# Fitting a nanobody to a helical patch on a bacterial PIN domain

A surface that mixes grease with charge poses an awkward chemical problem. Its hydrophobic side chains reward being covered, while the charged groups between them are costly to strip of water unless they receive a polar partner. The target here, a bacterial PIN domain-containing protein, offered such a site on its helices, and the binder was a 116-residue nanobody. All structures and binding outcomes below were computed, and none was measured.

Target sequence: MKKTDFYILDTKTLISAIILPDSVARKAFDKARISGQIVVSKETLDEFNGVLVRPKFDKYIPLDLRLEIIEEFEFVVKHISPKYTITDCRDEKDNKFLELALTVKAKAIITGDKDLLTLNPYHDILIINANEFLLTN

Starting nanobody: QVQLVESGGGLVQPRGSLRLSCAASGFTSSISIYSWYRQAPGKEREMVSTILKLFKSTNYSDSVKGRFTISRDNAKNTVYLHMNSLKPEDTAVYYCNARARGDNPWGQGTQVTVSS

In silico complex, binder last:
């Protein structure tokens, strides 16, 4: 019987995966979806949706398509209500990723954020960038 | 009046191949996600495969991975399931599901029977 591995991608990595389809971020997104289950909380999903709809992305992908992308993303990810309040990250806005990760006992948080990366490993959870994630297994 | 109509089911020998089709009509928005599910007698409906429009990602259950291929033709609003190396365990009613903005209907199903 297989256990499902849970993965978390931070907002910047998710945005890069969407905007840049040939990117390392997109390959990491695809690998996480194939090899396990990407999870979100209300807080992390709200941040991603709020950033993706900004006008600065109009030159990459029309808003109508970005709204369809949000719909596809919400369909394929698992929605979790976090059980913990965490203040371990220097940047307070990043604590939501740690809270989610502890709640589901995530295998990894995939991020380029140095404030998060310096916490690796966080309990038994890897905090690694997209390139490092692609090299695992 | 959104509609999904499956076709292509039938009786096939083990290790044979079959192509299922699901034609969609009546949708006012583009279809973002197609899925195939199946239900064998006495069992729960299970996911077989999913294909996304924008991510162009496909997903397969472990039981069919490497044997089945999902594809879509957006101009025809049609999704396909190419089934190879069929086994008696693949015997089921296969259902199509489509998700578009405001609509998430199911088809009525098509029977696939893999005999000895």

Residues are numbered sequentially along each chain, without an antibody numbering scheme. In the starting model, the nanobody's CDR2 loop made most of the contacts. The backbone of its Lys53, Leu54 and Phe55 hydrogen-bonded to the target's Glu72, as did Ser32 of CDR1, and Lys53 formed a salt bridge with the target's Glu68. Each variant was built on the best design so far, called the reference, and compared with it. All mutations were in the nanobody.

1. F55Y added a hydroxyl to Phe55 in CDR2, whose ring lay against the target's Ile18, Phe29, Ile69, Glu72 and Phe73. The mutation was predicted to be deleterious, and the variant could not be placed on the target with confidence. The ring's surroundings were mostly hydrophobic, so the hydroxyl may have lacked room or a hydrogen-bonding partner.

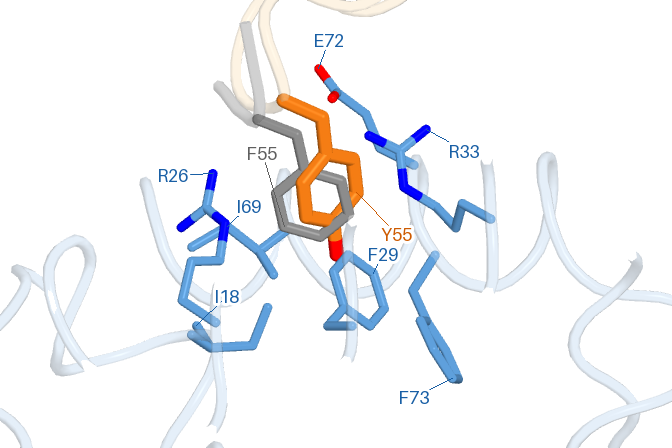
F55Y near the target's Ile18, Phe29, Ile69, Glu72 and Phe73, with the old side chain in gray, the new one in orange and target residues in blue. Dashes in these pictures mark polar contacts in a single prediction; the discussion ignores those that don't recur across predictions.

2. L52I swapped Leu52 in CDR2, which touched the target's Glu72 and Val76, for its isomer. The result was a large predicted loss, with no reliable binding pose. Isoleucine is about as hydrophobic as leucine but branches closer to the backbone, which suggested that shape mattered here.

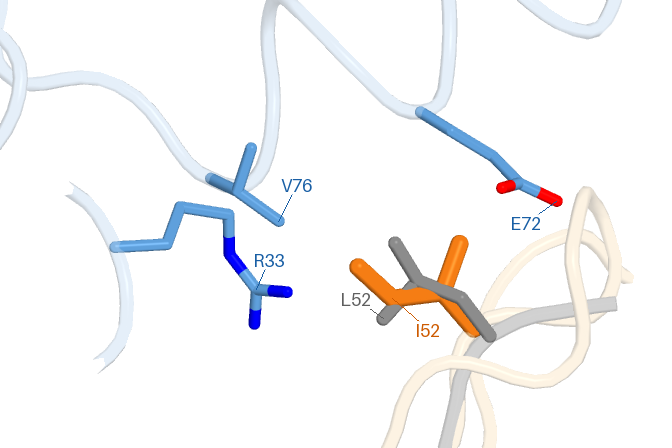
L52I, overlaid on the reference pose, beside the target's Arg33, Glu72 and Val76.

3. L54V shortened Leu54, which rested on the target's Leu65, Glu68, Ile69 and Glu72. This was predicted to be beneficial, and the variant became the reference. Val54 let go of Glu68 but kept the other contacts, including the backbone hydrogen bond. Elsewhere, the nanobody's Arg99 gained a salt bridge with the target's Glu71, while Ser32 lost its hydrogen bond. The smaller side chain may have let the nanobody settle differently while still covering the hydrophobic pair.

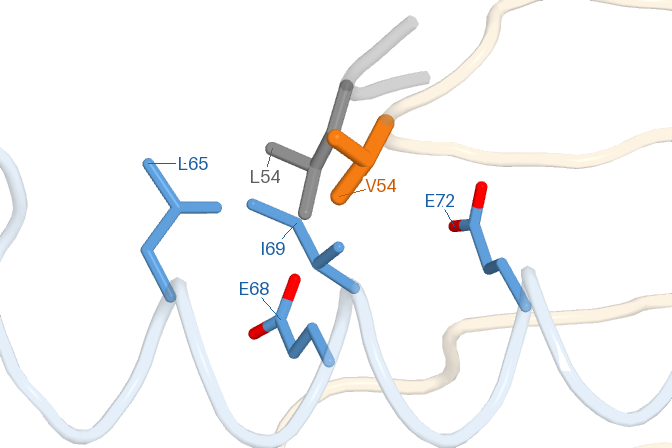
L54V among the target's Leu65, Glu68, Ile69 and Glu72.

4. S57E put an acid in place of Ser57 in CDR2, which in the current reference only grazed the target's Arg33. A predicted gain followed, and the mutation was carried forward with L54V. Glu57 formed a salt bridge with Arg33, probably because it had both the reach and the complementary charge. Val54 also picked up the target's Glu68, although Leu52 lost contact with Val76 and Phe55 with Ile18.

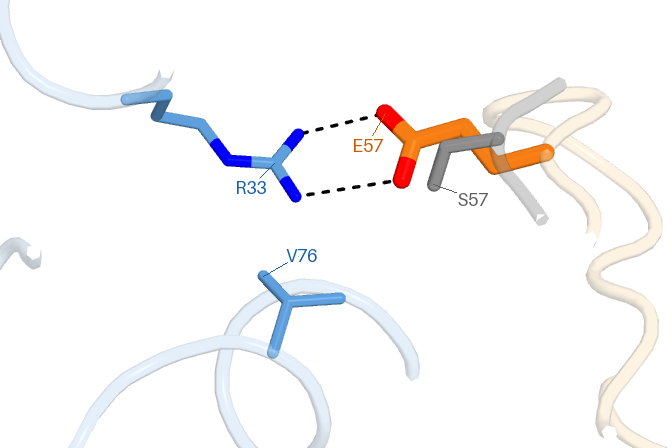
S57E with the target's Arg33 and Val76.

5. S32L and S35Y enlarged two CDR1 serines together. Ser32 was again hydrogen-bonded to the target's Glu72 in the reference, and Ser35 lay at the fringe of its Phe75. The pair was predicted to be strongly deleterious and gave no dependable model of the complex. A lost hydrogen bond or added bulk could have been responsible, but the two mutations could not be judged separately.

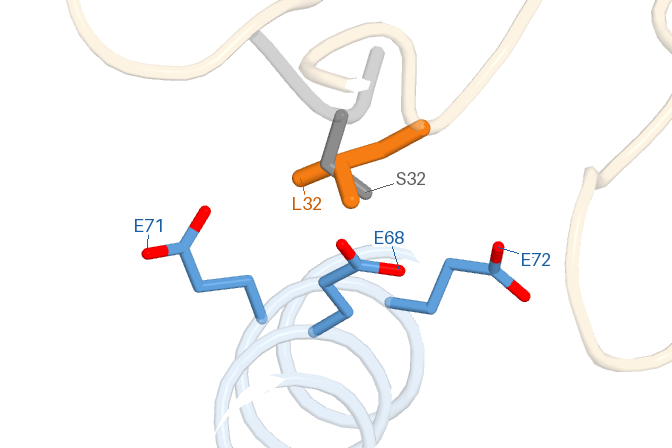
S32L near the target's Glu68, Glu71 and Glu72.

6. S35R changed Ser35 alone, replacing its faint contact with the target's Phe75 by a long, charged side chain. The predicted loss was large, and the pose was uncertain. Both variants with a big residue at this position had fared badly, so space there may have been tight.

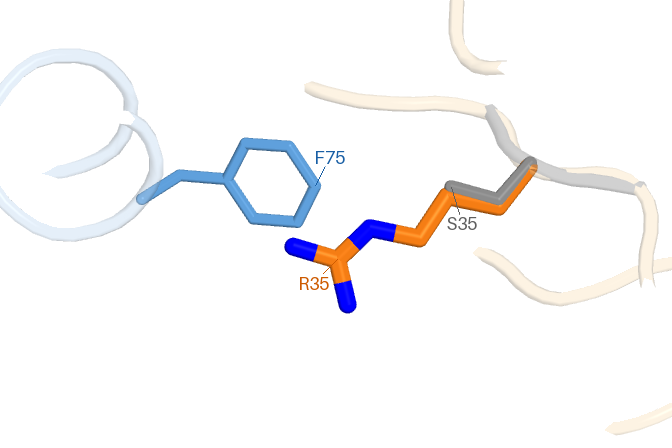
S35R, superimposed on the reference pose, next to the target's Phe75.

7. T50E introduced a negative charge at Thr50 in CDR2, which sat against the target's Phe75. The mutation was predicted to be deleterious. Glu50 still touched the ring, but a carboxylate there probably gave up some water without receiving a compensating charge.

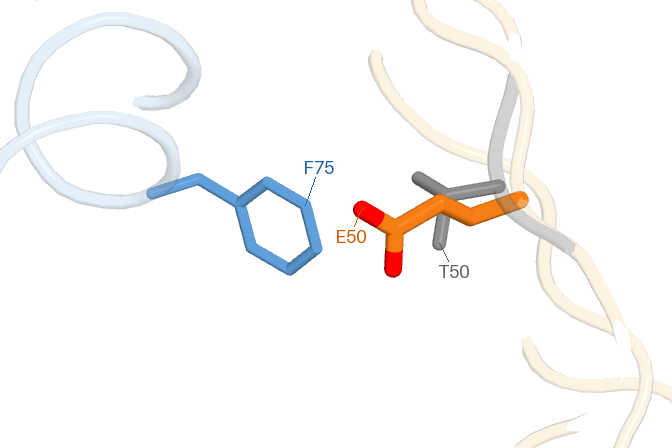
T50E beside the target's Phe75.

8. V54Y and E57A were made together. Val54 had been touching the target's Leu65, Glu68 and Glu72, and Glu57 had been paired with its Arg33. The combination brought a predicted loss. Tyr54 met Ile69 and hydrogen-bonded to the target's Arg26 and Ile18 backbone, and Phe55 regained Ile18, but Ala57 hardly reached Arg33. The new contacts apparently did not make up for the missing salt bridge, the altered packing, or both.

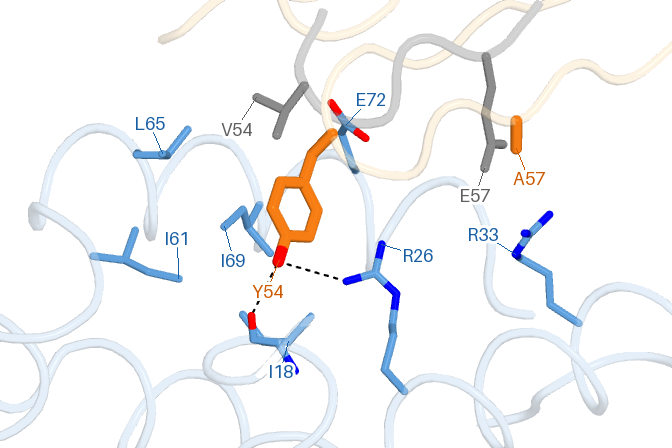
V54Y and E57A with the target's Ile18, Arg26, Arg33, Leu65, Ile69 and Glu72.

9. R99N removed the charge from Arg99 in CDR3, which formed a salt bridge with the target's Glu71 and leaned on its Phe75. This was predicted to be neutral, so the reference was kept. Asn99 still touched Glu71, and the nanobody's Arg101 gained a salt bridge with the target's Asp64 and a backbone hydrogen bond to Glu71. Val54 drew away from Glu68. The neighbouring arginine may have compensated for the one removed.

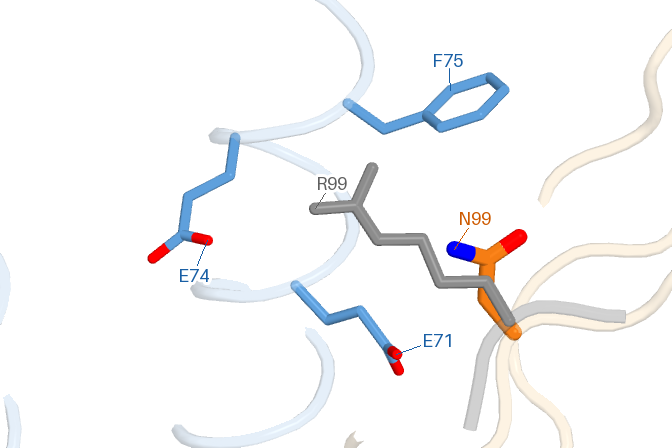
R99N near the target's Glu71, Glu74 and Phe75.

10. L52H placed an imidazole at Leu52, which now lay against the target's Glu72 and Phe75. It was predicted to be highly deleterious, and no convincing pose emerged. A flat, polar ring was probably a poor substitute for leucine in both shape and chemistry.

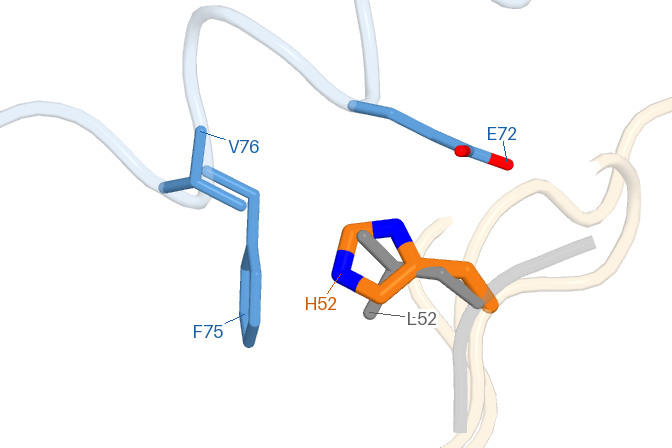
L52H, overlaid on the reference pose, with the target's Glu72, Phe75 and Val76.

11. T50V exchanged the hydroxyl of Thr50, a neighbour of the target's Phe75, for a methyl group. The predicted effect was neutral, and threonine stayed. Val50 made the same contact. Taken with T50E, this suggested that a compact, uncharged side chain suited the position and that the hydroxyl was dispensable.

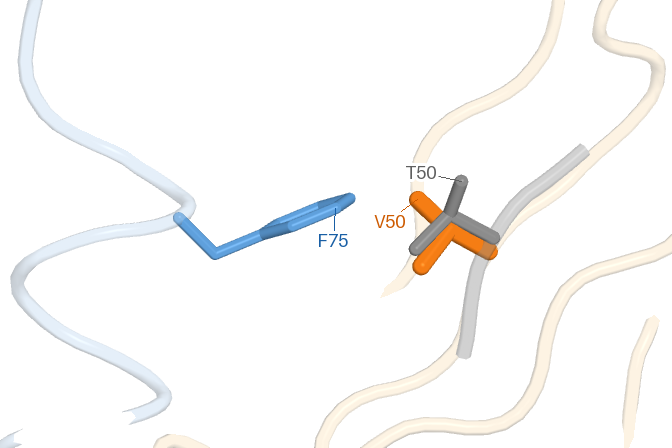
T50V against the target's Phe75.

12. L52V trimmed a carbon from Leu52, which touched the target's Glu72 and Phe75. The outcome was a predicted loss. Val52 kept both contacts and added Val76, and Phe55 reached the target's Ile18, but Val54 slipped off Leu65. Valine, like isoleucine, branches next to the backbone and may have shifted the loop. None of the three replacements matched leucine.

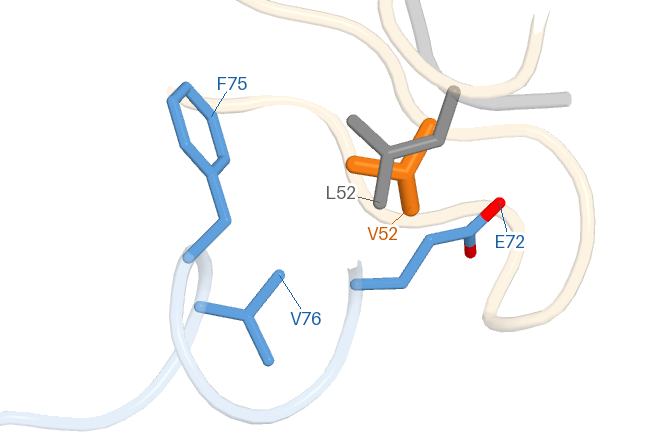
L52V among the target's Glu72, Phe75 and Val76.

13. I33T and R99A altered two loops at once. Ile33 in CDR1 had rested on the target's Glu72 and Phe75, while Arg99 had paired with Glu71 and also touched Phe75. Together they were predicted to be severely deleterious, leaving the binding pose in doubt. Since R99N had been tolerated, suspicion fell on the loss of isoleucine, although alanine is not asparagine and either mutation could have contributed.

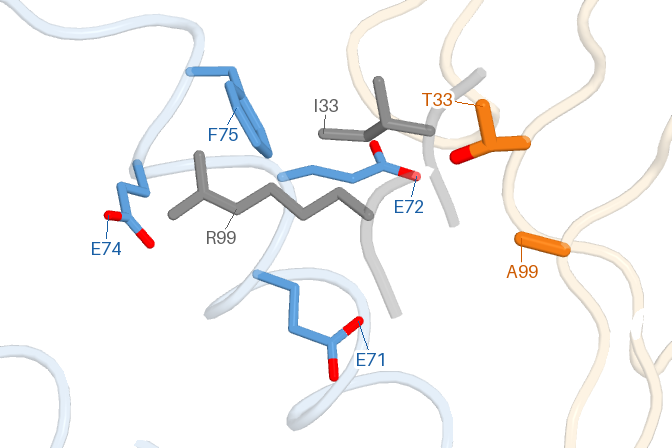
I33T and R99A near the target's Glu71, Glu72, Glu74 and Phe75.

14. K56G removed the side chain of Lys56, a CDR2 residue with no persistent target contact. A large loss was predicted. Gly56 made no steady contact either, but Val54 lost the target's Leu65 and Glu68, while Ser32 gained Glu68 and Phe55 gained Ile18. These shifts did not readily explain the size of the effect. Glycine may have loosened the loop that presented the main contacts.

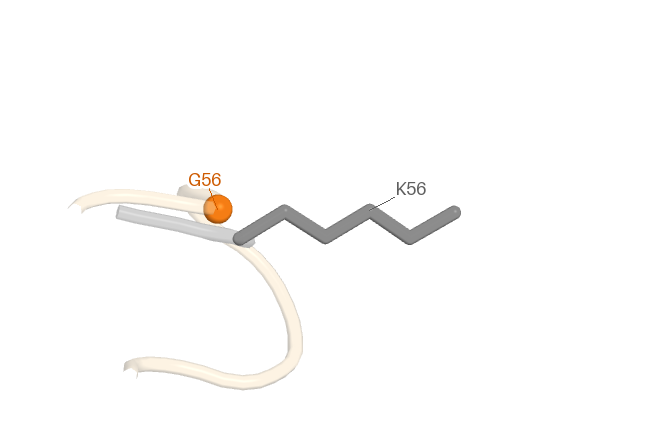
K56G, with no target residue close enough to be drawn.

15. R101G and D103L removed two charges from CDR3. Arg101 had touched the target's Leu67, and Asp103 had no lasting contact. The pair was predicted to be beneficial and was carried forward. Gly101 only brushed the target's Glu71, and Leu103 made no steady contact, so the interface offered no clear explanation. A change in loop conformation was possible, and neither mutation could be credited alone.

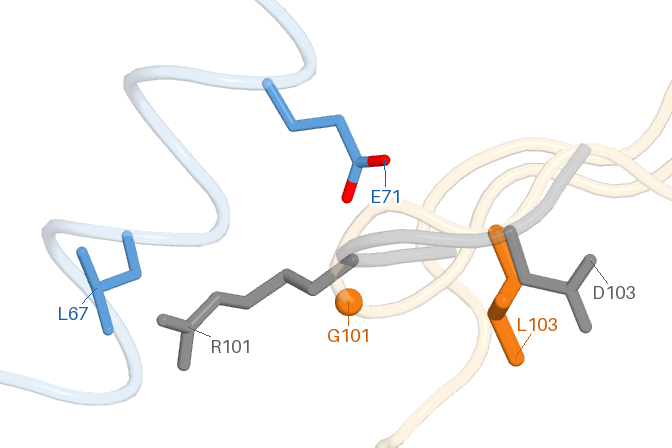
R101G and D103L with the target's Leu67 and Glu71.

The best design overall combined L54V, S57E, R101G and D103L. It showed a large predicted gain over the starting nanobody, and its interface was modelled with confidence.

Final nanobody: QVQLVESGGGLVQPRGSLRLSCAASGFTSSISIYSWYRQAPGKEREMVSTILKVFKETNYSDSVKGRFTISRDNAKNTVYLHMNSLKPEDTAVYYCNARAGGLNPWGQGTQVTVSS

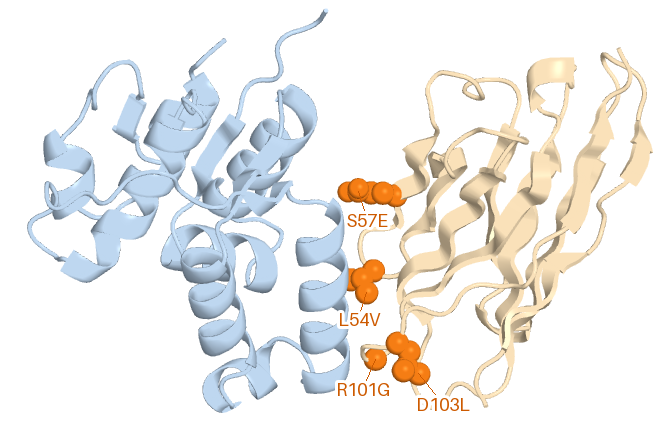
The final complex, with the target in pale blue, the nanobody in pale orange and the side chains that differ from the start as orange spheres.

For this target, the predictions favored a CDR2 loop whose backbone at positions 53 to 55 hydrogen-bonded to the target's Glu72, supported by Ser32. Closely fitted hydrophobic side chains surrounded that anchor: leucine at 52, valine at 54 over the target's Leu65 and Ile69, and phenylalanine at 55 against its Phe29, Phe73 and Val76. The target's Phe75 was covered by Ile33, Leu52, Arg99 and a small, uncharged residue at 50. Charge was favored where it met an opposite charge, as with Glu57 and the target's Arg33. Lys53 likewise paired with Glu68, though it was never varied, whereas the salt bridge from Arg99 appeared replaceable.

The predictions argued against a hydroxyl on the ring at 55, isoleucine, valine or histidine at 52, an acid at 50, bulk at 35 and glycine at 56. With less certainty, because they were changed only in pairs, they also favored leaving Ser32 and Ile33 in place.